# Antibody Fv edits against a Melissococcus plutonius winged helix-turn-helix protein

Target, a winged helix-turn-helix domain-containing protein from Melissococcus plutonius, or possibly one domain of it: MTTRQKILKTLYDNPSITNADLSKELDISEGYVKKEISKLKSDGYIFVYKVNGVRKINVIKGISVGRSDYKKDIYQELLDGYMADFREAETRNDRKEVGALILRIIEKL

Starting antibody Fv: VH: QVQLVQSGAEVKKPGSSVKVSCKASGYTVSDQFLHWVRQAPGQGLEWIGYIMPEEGLIEYNQNFKDKATITADESTNTAYMELSSLRSEDTAFYFCARVEFGVYYWGQGTTVTVSS VL: DIQLTQSPSSLSASVGDRVTMSCKSSQSLNLGFVDINSLAWYQQKPGKAPKLLIYWGSRLHSGVPSRFSGSGSGTDFTLTISSLQPEDIATYYCHQYYDGETFGGGTKLEIK

Here is the predicted structure of the unmutated complex.
């Protein structure tokens, strides 16, 4: 696996991993990690958000083939990720925060 | 509506410099990667570099590292590319492009002509 | 560095023909785990900026006619026009953003 593939796999397996821990785990500089995450976000492979100040990353997989607006496909993937977080939320505040994100995405669909 | 509008055509002498502007509207220039690409007459597309202002990222094609300087001004929502020590082979169309989901959305292009 | 080789360099066809053109990458553009290809196709008419046709190797951009399609994965990609129209006269470029930024040399499409 290439370094970028290893970064994606690690983010998928541990959505809340810090840049420092990712840097240590893959033995690459933290500056390189920051740059790669920024590029992966821009390229549409990840979505970065926060729940109660903790960064979470949704790795986007499987895009429908066709003429549909690619933004709708991305919003649907994000909705699926947030719904999973909503179902697993342990506090009322976490559930409310993720719920607000869900509602904003539904408005765009 | 998202739009990139580039400055007008330039005619320059060898050895001089030129600064091409790329004004963004409909989004904030610091929020997305913005690339510069050139195309010599009758030739293909050649990547120059990018800026991602929010992250403090700037990278150049090795062939342009001593030729091009890319900047952004958040107050005017405008990106710039400056070419130094112009030569006749720098005659080209110069495009800016923003990136959304890995794909380029292009400005209209700016012709730079370098002649004696 | 990733190199993209487009073939043919020029192509002549009649209105209504099915047209195919190739883009080959020196390295795989597929991110494996996510199964997405970091490859796009652009159409460029003389004096105009390139216009996006296909992204992620095969996904049709909104507003692009359905006669255009992209296929392939990894190192081998194809752009197809199912029924050539007069307005499709252009040069077509592939673009990789897997590692760095590279454009193919282009395929110039002309009508017979």

The site spans helical stretches around Arg4–Tyr12, Lys34–Asp43 and Tyr70–Ile74, with loop and strand residues at Gly44–Phe47 and Val59–Gly66. Antibody residues are labelled heavy-chain or light-chain and numbered sequentially along each chain; unlabelled residues are the target's. All structures and binding effects are computed, not measured, and may be mistaken.

Trial 1. Heavy-chain p.Gly102Arg + light-chain p.Val34Trp replaces a glycine bonded backbone-to-backbone with Ser42 and a valine against Leu8 and Lys61. The predicted grip on the target loosens sharply. No reliable pose emerges; either larger side chain may crowd the interface.

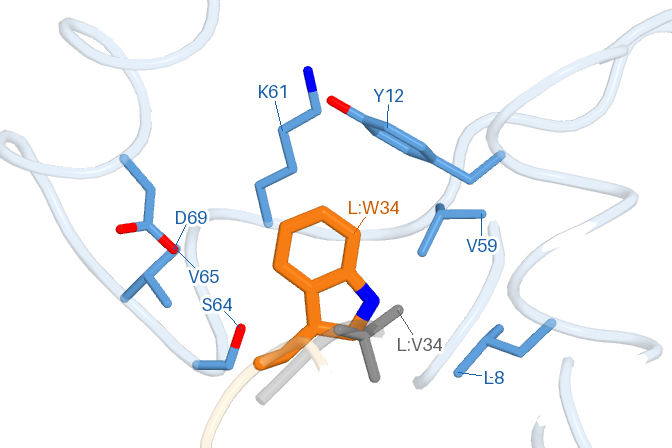
Light-chain p.Val34Trp near Leu8, Tyr12 and Lys61, with the old side chain gray, the new one orange and target residues blue. Here and below, any dashes link polar atoms that lie close in one sampled model; the text follows the consensus of the predictions, so the two can differ.

Trial 2. Heavy-chain p.Glu55Tyr + light-chain p.Asp35Thr changes a glutamate grazing Lys34 and Ser38 and an aspartate without lasting contact. Affinity is expected to decrease. The pose is uncertain, but removing an acid near Lys34 may cost electrostatic attraction.

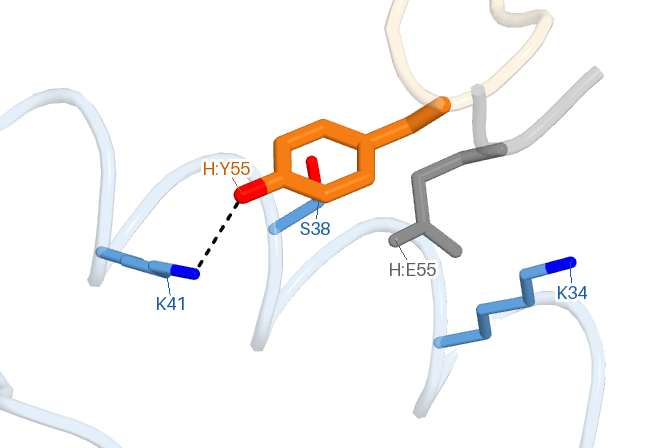
Heavy-chain p.Glu55Tyr near Lys34, Ser38 and Lys41.

Trial 3. Heavy-chain p.Tyr50Arg + light-chain p.Ser38Arg alters a ring resting on Lys39 and a serine hydrogen-bonded to Tyr45. The substitutions greatly reduce predicted affinity. No dependable pose results; added positive charge plausibly suits this lysine-rich surface poorly.

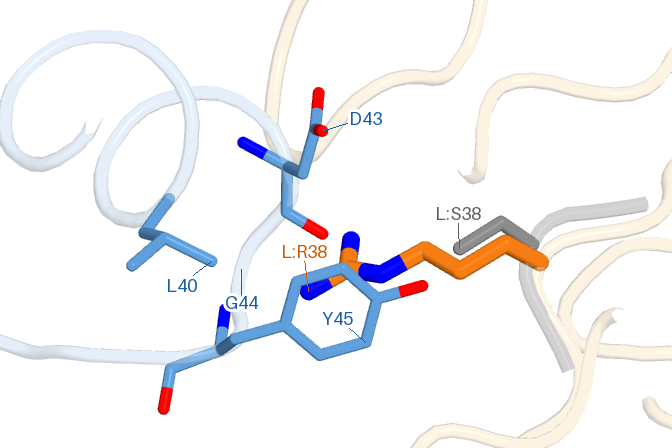
Light-chain p.Ser38Arg, overlaid on the earlier pose, near Asp43 and Tyr45.

Trial 4. Light-chain p.Leu31Met + p.Asp35Thr changes a leucine against Arg4, Leu8 and Tyr45 and the unengaged aspartate. Predicted recognition is better, and both edits are carried forward. The methionine keeps the leucine's partners, the threonine bonds backbone-to-backbone with Lys61, and light-chain Phe33 reaches Val59. The CDR-L1 loop may sit more snugly, though neither edit is isolated.

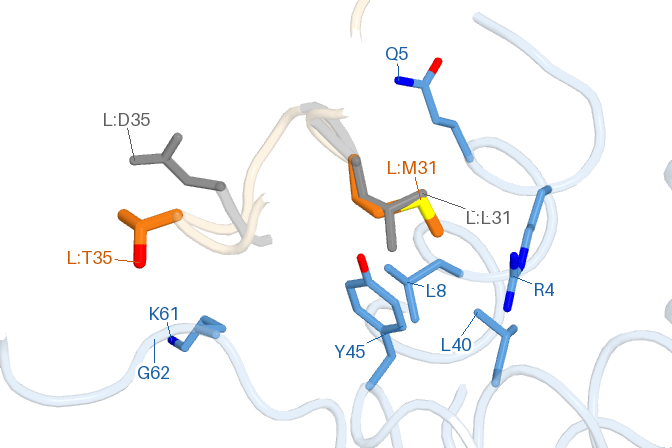
Light-chain p.Leu31Met + p.Asp35Thr near Arg4, Leu8, Tyr45 and Lys61.

Trial 5. Light-chain p.Val34Leu + p.Tyr98Glu replaces a valine touching Tyr45 and Lys61 and a tyrosine hydrogen-bonded to Arg4 and Gln5. The pair is a non-event for modelled binding and is not kept. The leucine adds Leu8, but the glutamate only brushes the target, and light-chain Thr35 loses its Lys61 bond. Gains and losses may cancel.

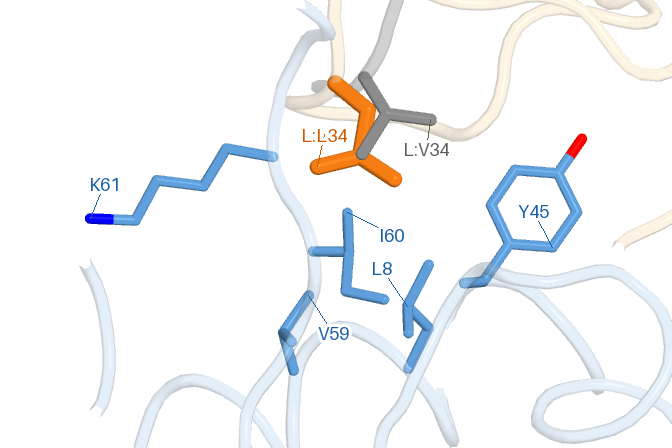
Light-chain p.Val34Leu near Leu8, Tyr45 and Lys61.

Trial 6. Light-chain p.Thr35Ala + p.Tyr98Phe removes hydroxyls from the threonine bonded to Lys61 and the tyrosine bonded to Arg4 and Gln5. Predicted binding parallels the best design so far, which stands. Both backbone bonds survive and the phenylalanine lies against Gln5, suggesting that neither hydroxyl is essential.

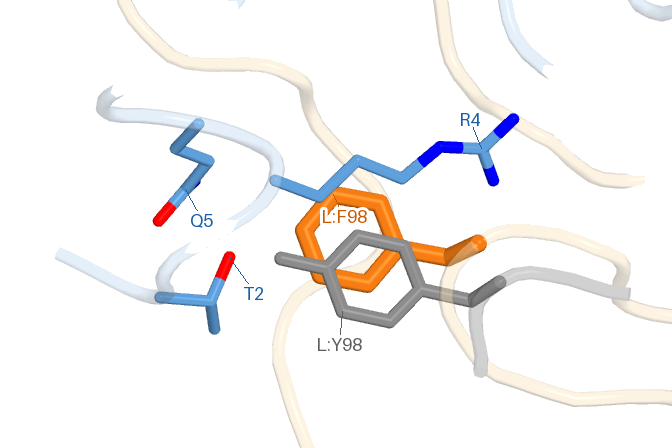
Light-chain p.Tyr98Phe near Thr2, Arg4 and Gln5.

Trial 7. Heavy-chain p.Glu55Trp + p.Gly102Thr enlarges the glutamate beside Lys34 and the glycine bonded to Ser42. The modelled grip loosens greatly. With no trustworthy pose, lost charge and crowding near Ser42 are only possible explanations.

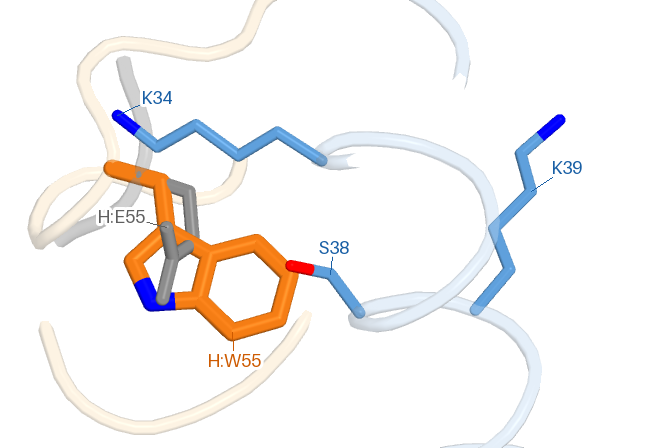
Heavy-chain p.Glu55Trp, overlaid on the earlier pose, near Lys34 and Ser38.

Trial 8. Heavy-chain p.Gly102Arg + light-chain p.Tyr97Arg changes the same glycine and a tyrosine that contacts Asp43 and bonds to Arg4 through its backbone. Affinity is expected to fall steeply. The pose is unresolved; even with Asp43 nearby, long cationic side chains may fit badly.

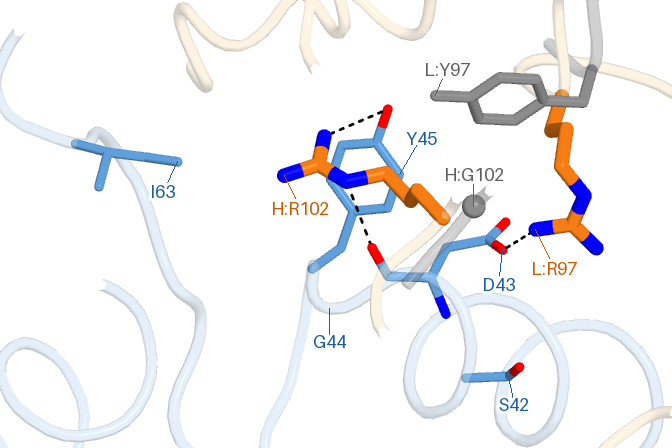
Heavy-chain p.Gly102Arg + light-chain p.Tyr97Arg near Ser42, Asp43 and Tyr45.

Trial 9. Heavy-chain p.Glu55Leu + light-chain p.Val34Met replaces the acid near Lys34 and the valine against Tyr45 and Lys61. The substitutions markedly reduce computed affinity, leaving no reliable pose. Since leucine is tolerated at the light-chain position, suspicion leans toward the lost acid, although methionine may also fit poorly.

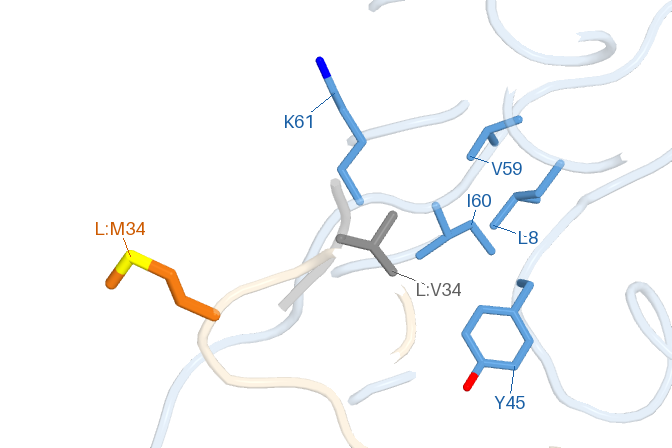
Light-chain p.Val34Met, overlaid on the earlier pose, near Leu8, Tyr45 and Lys61.

Trial 10. Heavy-chain p.Glu59Leu + light-chain p.Asn30Ile changes a glutamate salt-bridged to Lys35 and Lys39 and an asparagine skimming Gln5. Predicted recognition is poorer. Neither replacement holds a contact. Light-chain Glu101 picks up Lys39, but this apparently cannot offset the lost charge pairing.

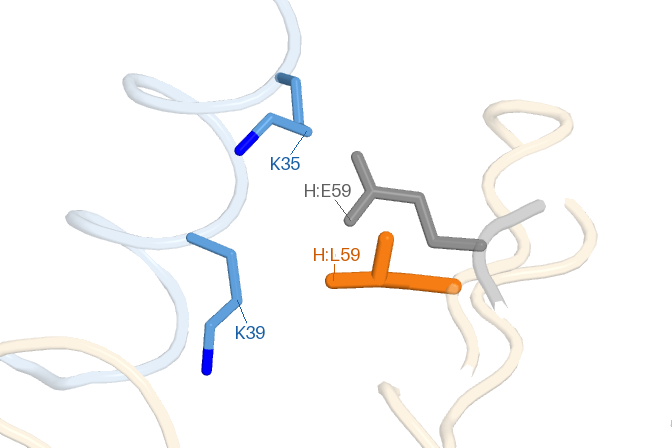
Heavy-chain p.Glu59Leu near Lys35 and Lys39.

Trial 11. Heavy-chain p.Tyr50Arg + light-chain p.Tyr55His replaces rings lying against Lys39 and Tyr70, respectively. The pair is a predicted loss for binding. The histidine retains Tyr70, whereas the arginine sits close to Lys39, and light-chain Arg59 approaches Arg67. Repulsion between like charges is a likely cause.

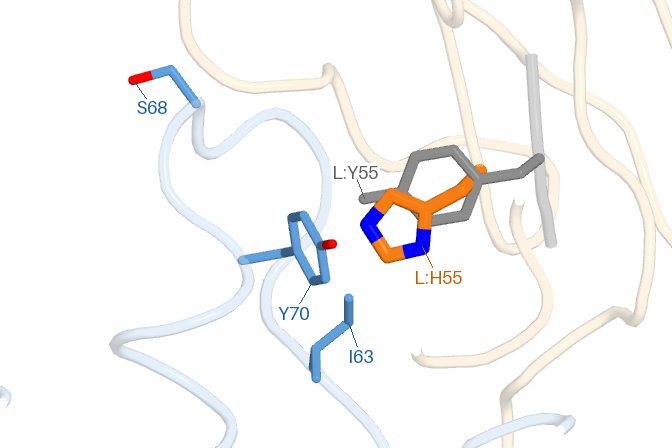
Light-chain p.Tyr55His near Ile63, Ser68 and Tyr70.

Trial 12. Light-chain p.Met31Leu + p.Tyr98Glu alters the methionine against Arg4, Leu8 and Tyr45 and the tyrosine bonded to Arg4 and Gln5. Modelled binding matches the best design so far, which is retained. The leucine holds Leu8 and Tyr45, while the glutamate trades the Gln5 bond for an Arg4 salt bridge. Both positions appear tolerant.

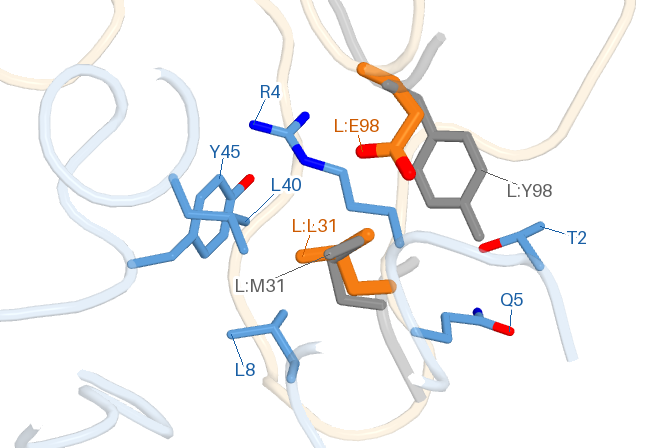
Light-chain p.Met31Leu + p.Tyr98Glu near Arg4, Gln5, Leu8 and Tyr45.

Trial 13. Light-chain p.Phe33Tyr + p.Tyr97Leu changes a phenylalanine touching Leu8, Lys9, Tyr12 and Val59 and the tyrosine against Asp43. The predicted grip loosens. The new tyrosine loses Leu8 and Val59, and the leucine loses Asp43. A hydroxyl may disturb the hydrophobic patch, though either edit could be responsible.

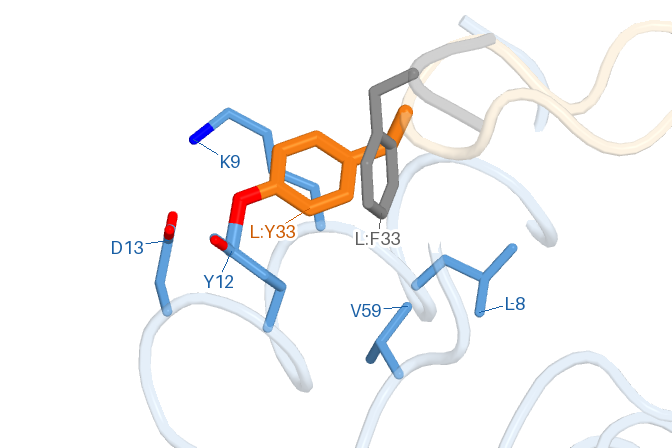
Light-chain p.Phe33Tyr near Leu8, Lys9, Tyr12 and Val59.

Trial 14. Heavy-chain p.Glu55Gly + p.Phe101Leu shrinks the glutamate near Lys34 and a phenylalanine that touches Gly44 and Tyr70 and bonds to Ser42 through its backbone. A large drop in affinity is expected. No credible pose remains; losing the charge, the aromatic surface or both could account for it.

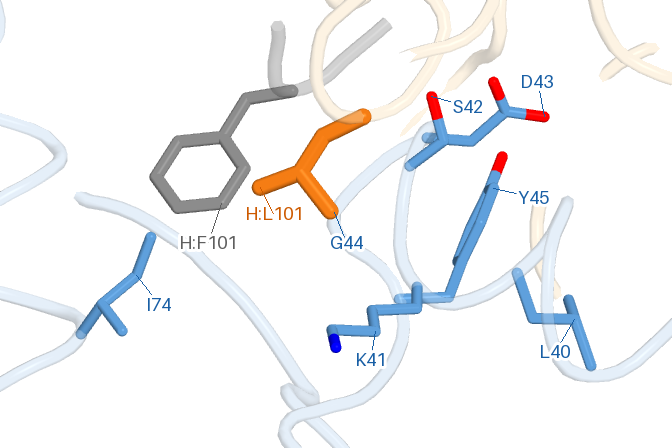
Heavy-chain p.Phe101Leu, overlaid on the earlier pose, near Ser42, Gly44 and Ile74.

Trial 15. Heavy-chain p.Gly102Met + light-chain p.Arg59Tyr replaces the glycine at Ser42 and an arginine bonded to the backbone of Ile63 and Ser64. The substitutions reduce predicted affinity. The methionine keeps the Ser42 bond and meets Asp43, while the tyrosine holds only Ile63. Losing Ser64 or placing a nonpolar group against Asp43 may be costly.

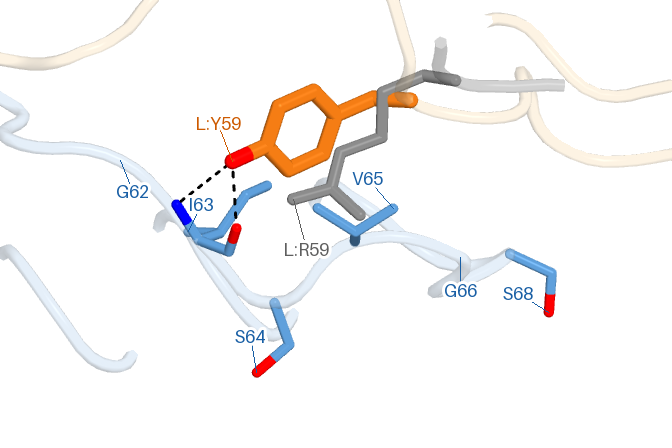
Light-chain p.Arg59Tyr near Ile63, Ser64 and Val65.

Trial 16. Heavy-chain p.Leu57Phe + p.Gly102Met enlarges a leucine resting on Lys35 and the glycine at Ser42. Modelled recognition is much poorer. The phenylalanine adds Lys34 and Ser38, and the methionine meets Asp43 and Gly44. However, heavy-chain Glu59 loses Lys39, light-chain Phe33 loses Val59 and light-chain Trp56 loses Gly44, suggesting that the bulk shifts the fit.

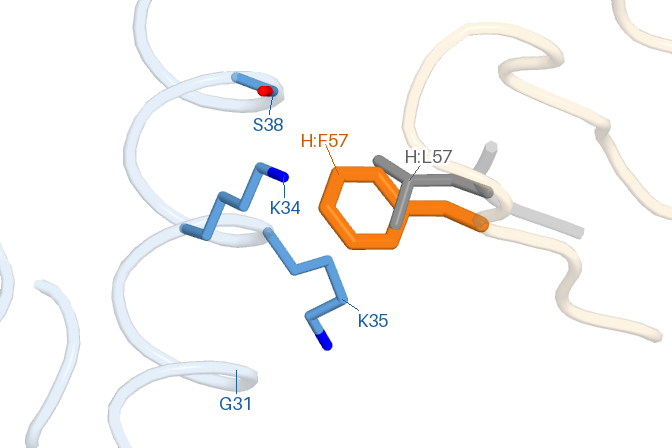
Heavy-chain p.Leu57Phe near Lys34, Lys35 and Ser38.

Trial 17. Light-chain p.Ser58Trp + p.Arg59Met changes a serine without stable contact and the arginine bonded to Ile63 and Ser64. The pair is a large predicted gain for binding and is carried forward. The tryptophan covers Gly62, Ser64 and Val65, the methionine meets Tyr70, and heavy-chain Phe101 reaches Ile60. New packing and less positive charge plausibly outweigh losses that include heavy-chain contacts with Lys39; the edits' separate shares are unknown.

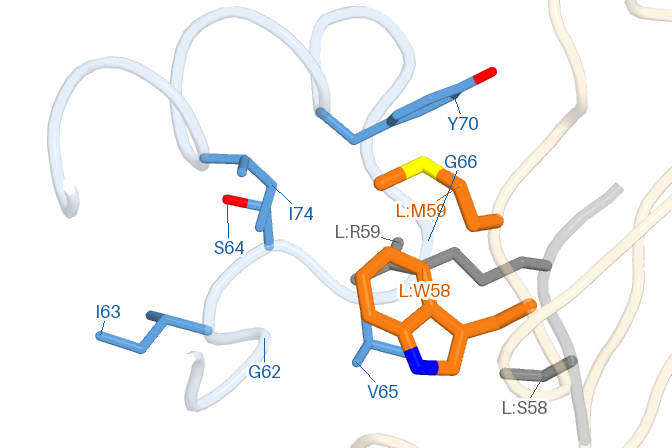
Light-chain p.Ser58Trp + p.Arg59Met near Gly62, Ser64, Val65 and Tyr70.

Trial 18. Light-chain p.Leu60Ile + p.Asp99Tyr alters an unengaged leucine and an aspartate glancing off Arg4. Predicted binding underperforms the best design so far. The isoleucine touches Ser68, the new tyrosine finds no steady partner, and light-chain Tyr97 and Glu101 lose their bonds to Lys39. Those losses, or the missing acid, may explain the decline.

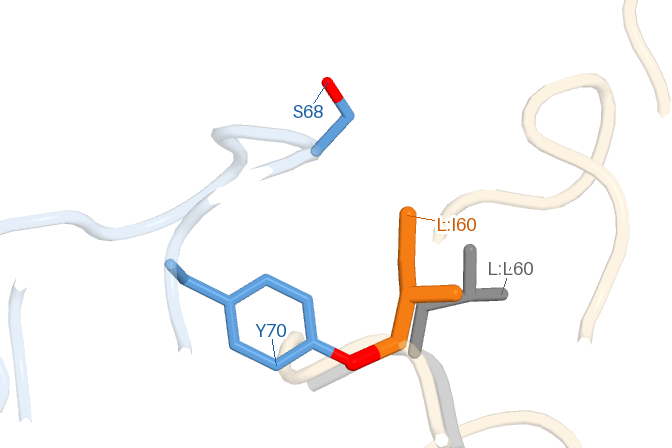
Light-chain p.Leu60Ile near Ser68 and Tyr70.

The best design overall carries light-chain p.Leu31Met + p.Asp35Thr + p.Ser58Trp + p.Arg59Met. It is predicted to bind far better than the start, with moderate confidence in the modelled interface.

Final sequence: VH: QVQLVQSGAEVKKPGSSVKVSCKASGYTVSDQFLHWVRQAPGQGLEWIGYIMPEEGLIEYNQNFKDKATITADESTNTAYMELSSLRSEDTAFYFCARVEFGVYYWGQGTTVTVSS VL: DIQLTQSPSSLSASVGDRVTMSCKSSQSLNMGFVTINSLAWYQQKPGKAPKLLIYWGWMLHSGVPSRFSGSGSGTDFTLTISSLQPEDIATYYCHQYYDGETFGGGTKLEIK

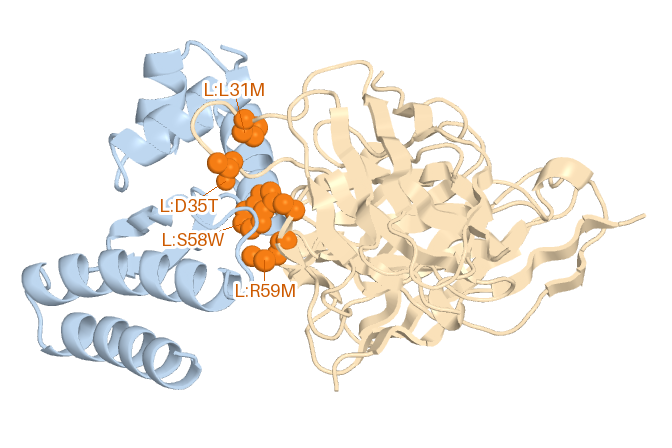
The whole final complex, with the target pale blue, the binder pale orange and side chains differing from the start as orange spheres.

The predictions favor nonpolar light-chain packing: methionine or leucine at 31, phenylalanine at 33 and valine or leucine at 34 around Leu8, Tyr12 and Tyr45, and tryptophan at 58 with methionine at 59 along Gly62–Tyr70. Light-chain 35 accepts threonine or alanine, bonding to Lys61 through its backbone, and light-chain 98 accepts an aromatic or an acid. The models also favor keeping light-chain Ser38 at Tyr45, light-chain Tyr97 at Asp43, and heavy-chain Phe101 and Gly102 at Ser42. The lysine-rich helix appears to want acids: in the final model, heavy-chain Glu55, heavy-chain Glu59 and light-chain Glu101 pair with Lys34, Lys35 and Lys39, respectively.

The predictions disfavor adding arginine near that helix, removing the heavy-chain glutamates and putting any of the tested side chains in place of heavy-chain Gly102. Because all edits come in pairs, these preferences for individual positions remain inferences.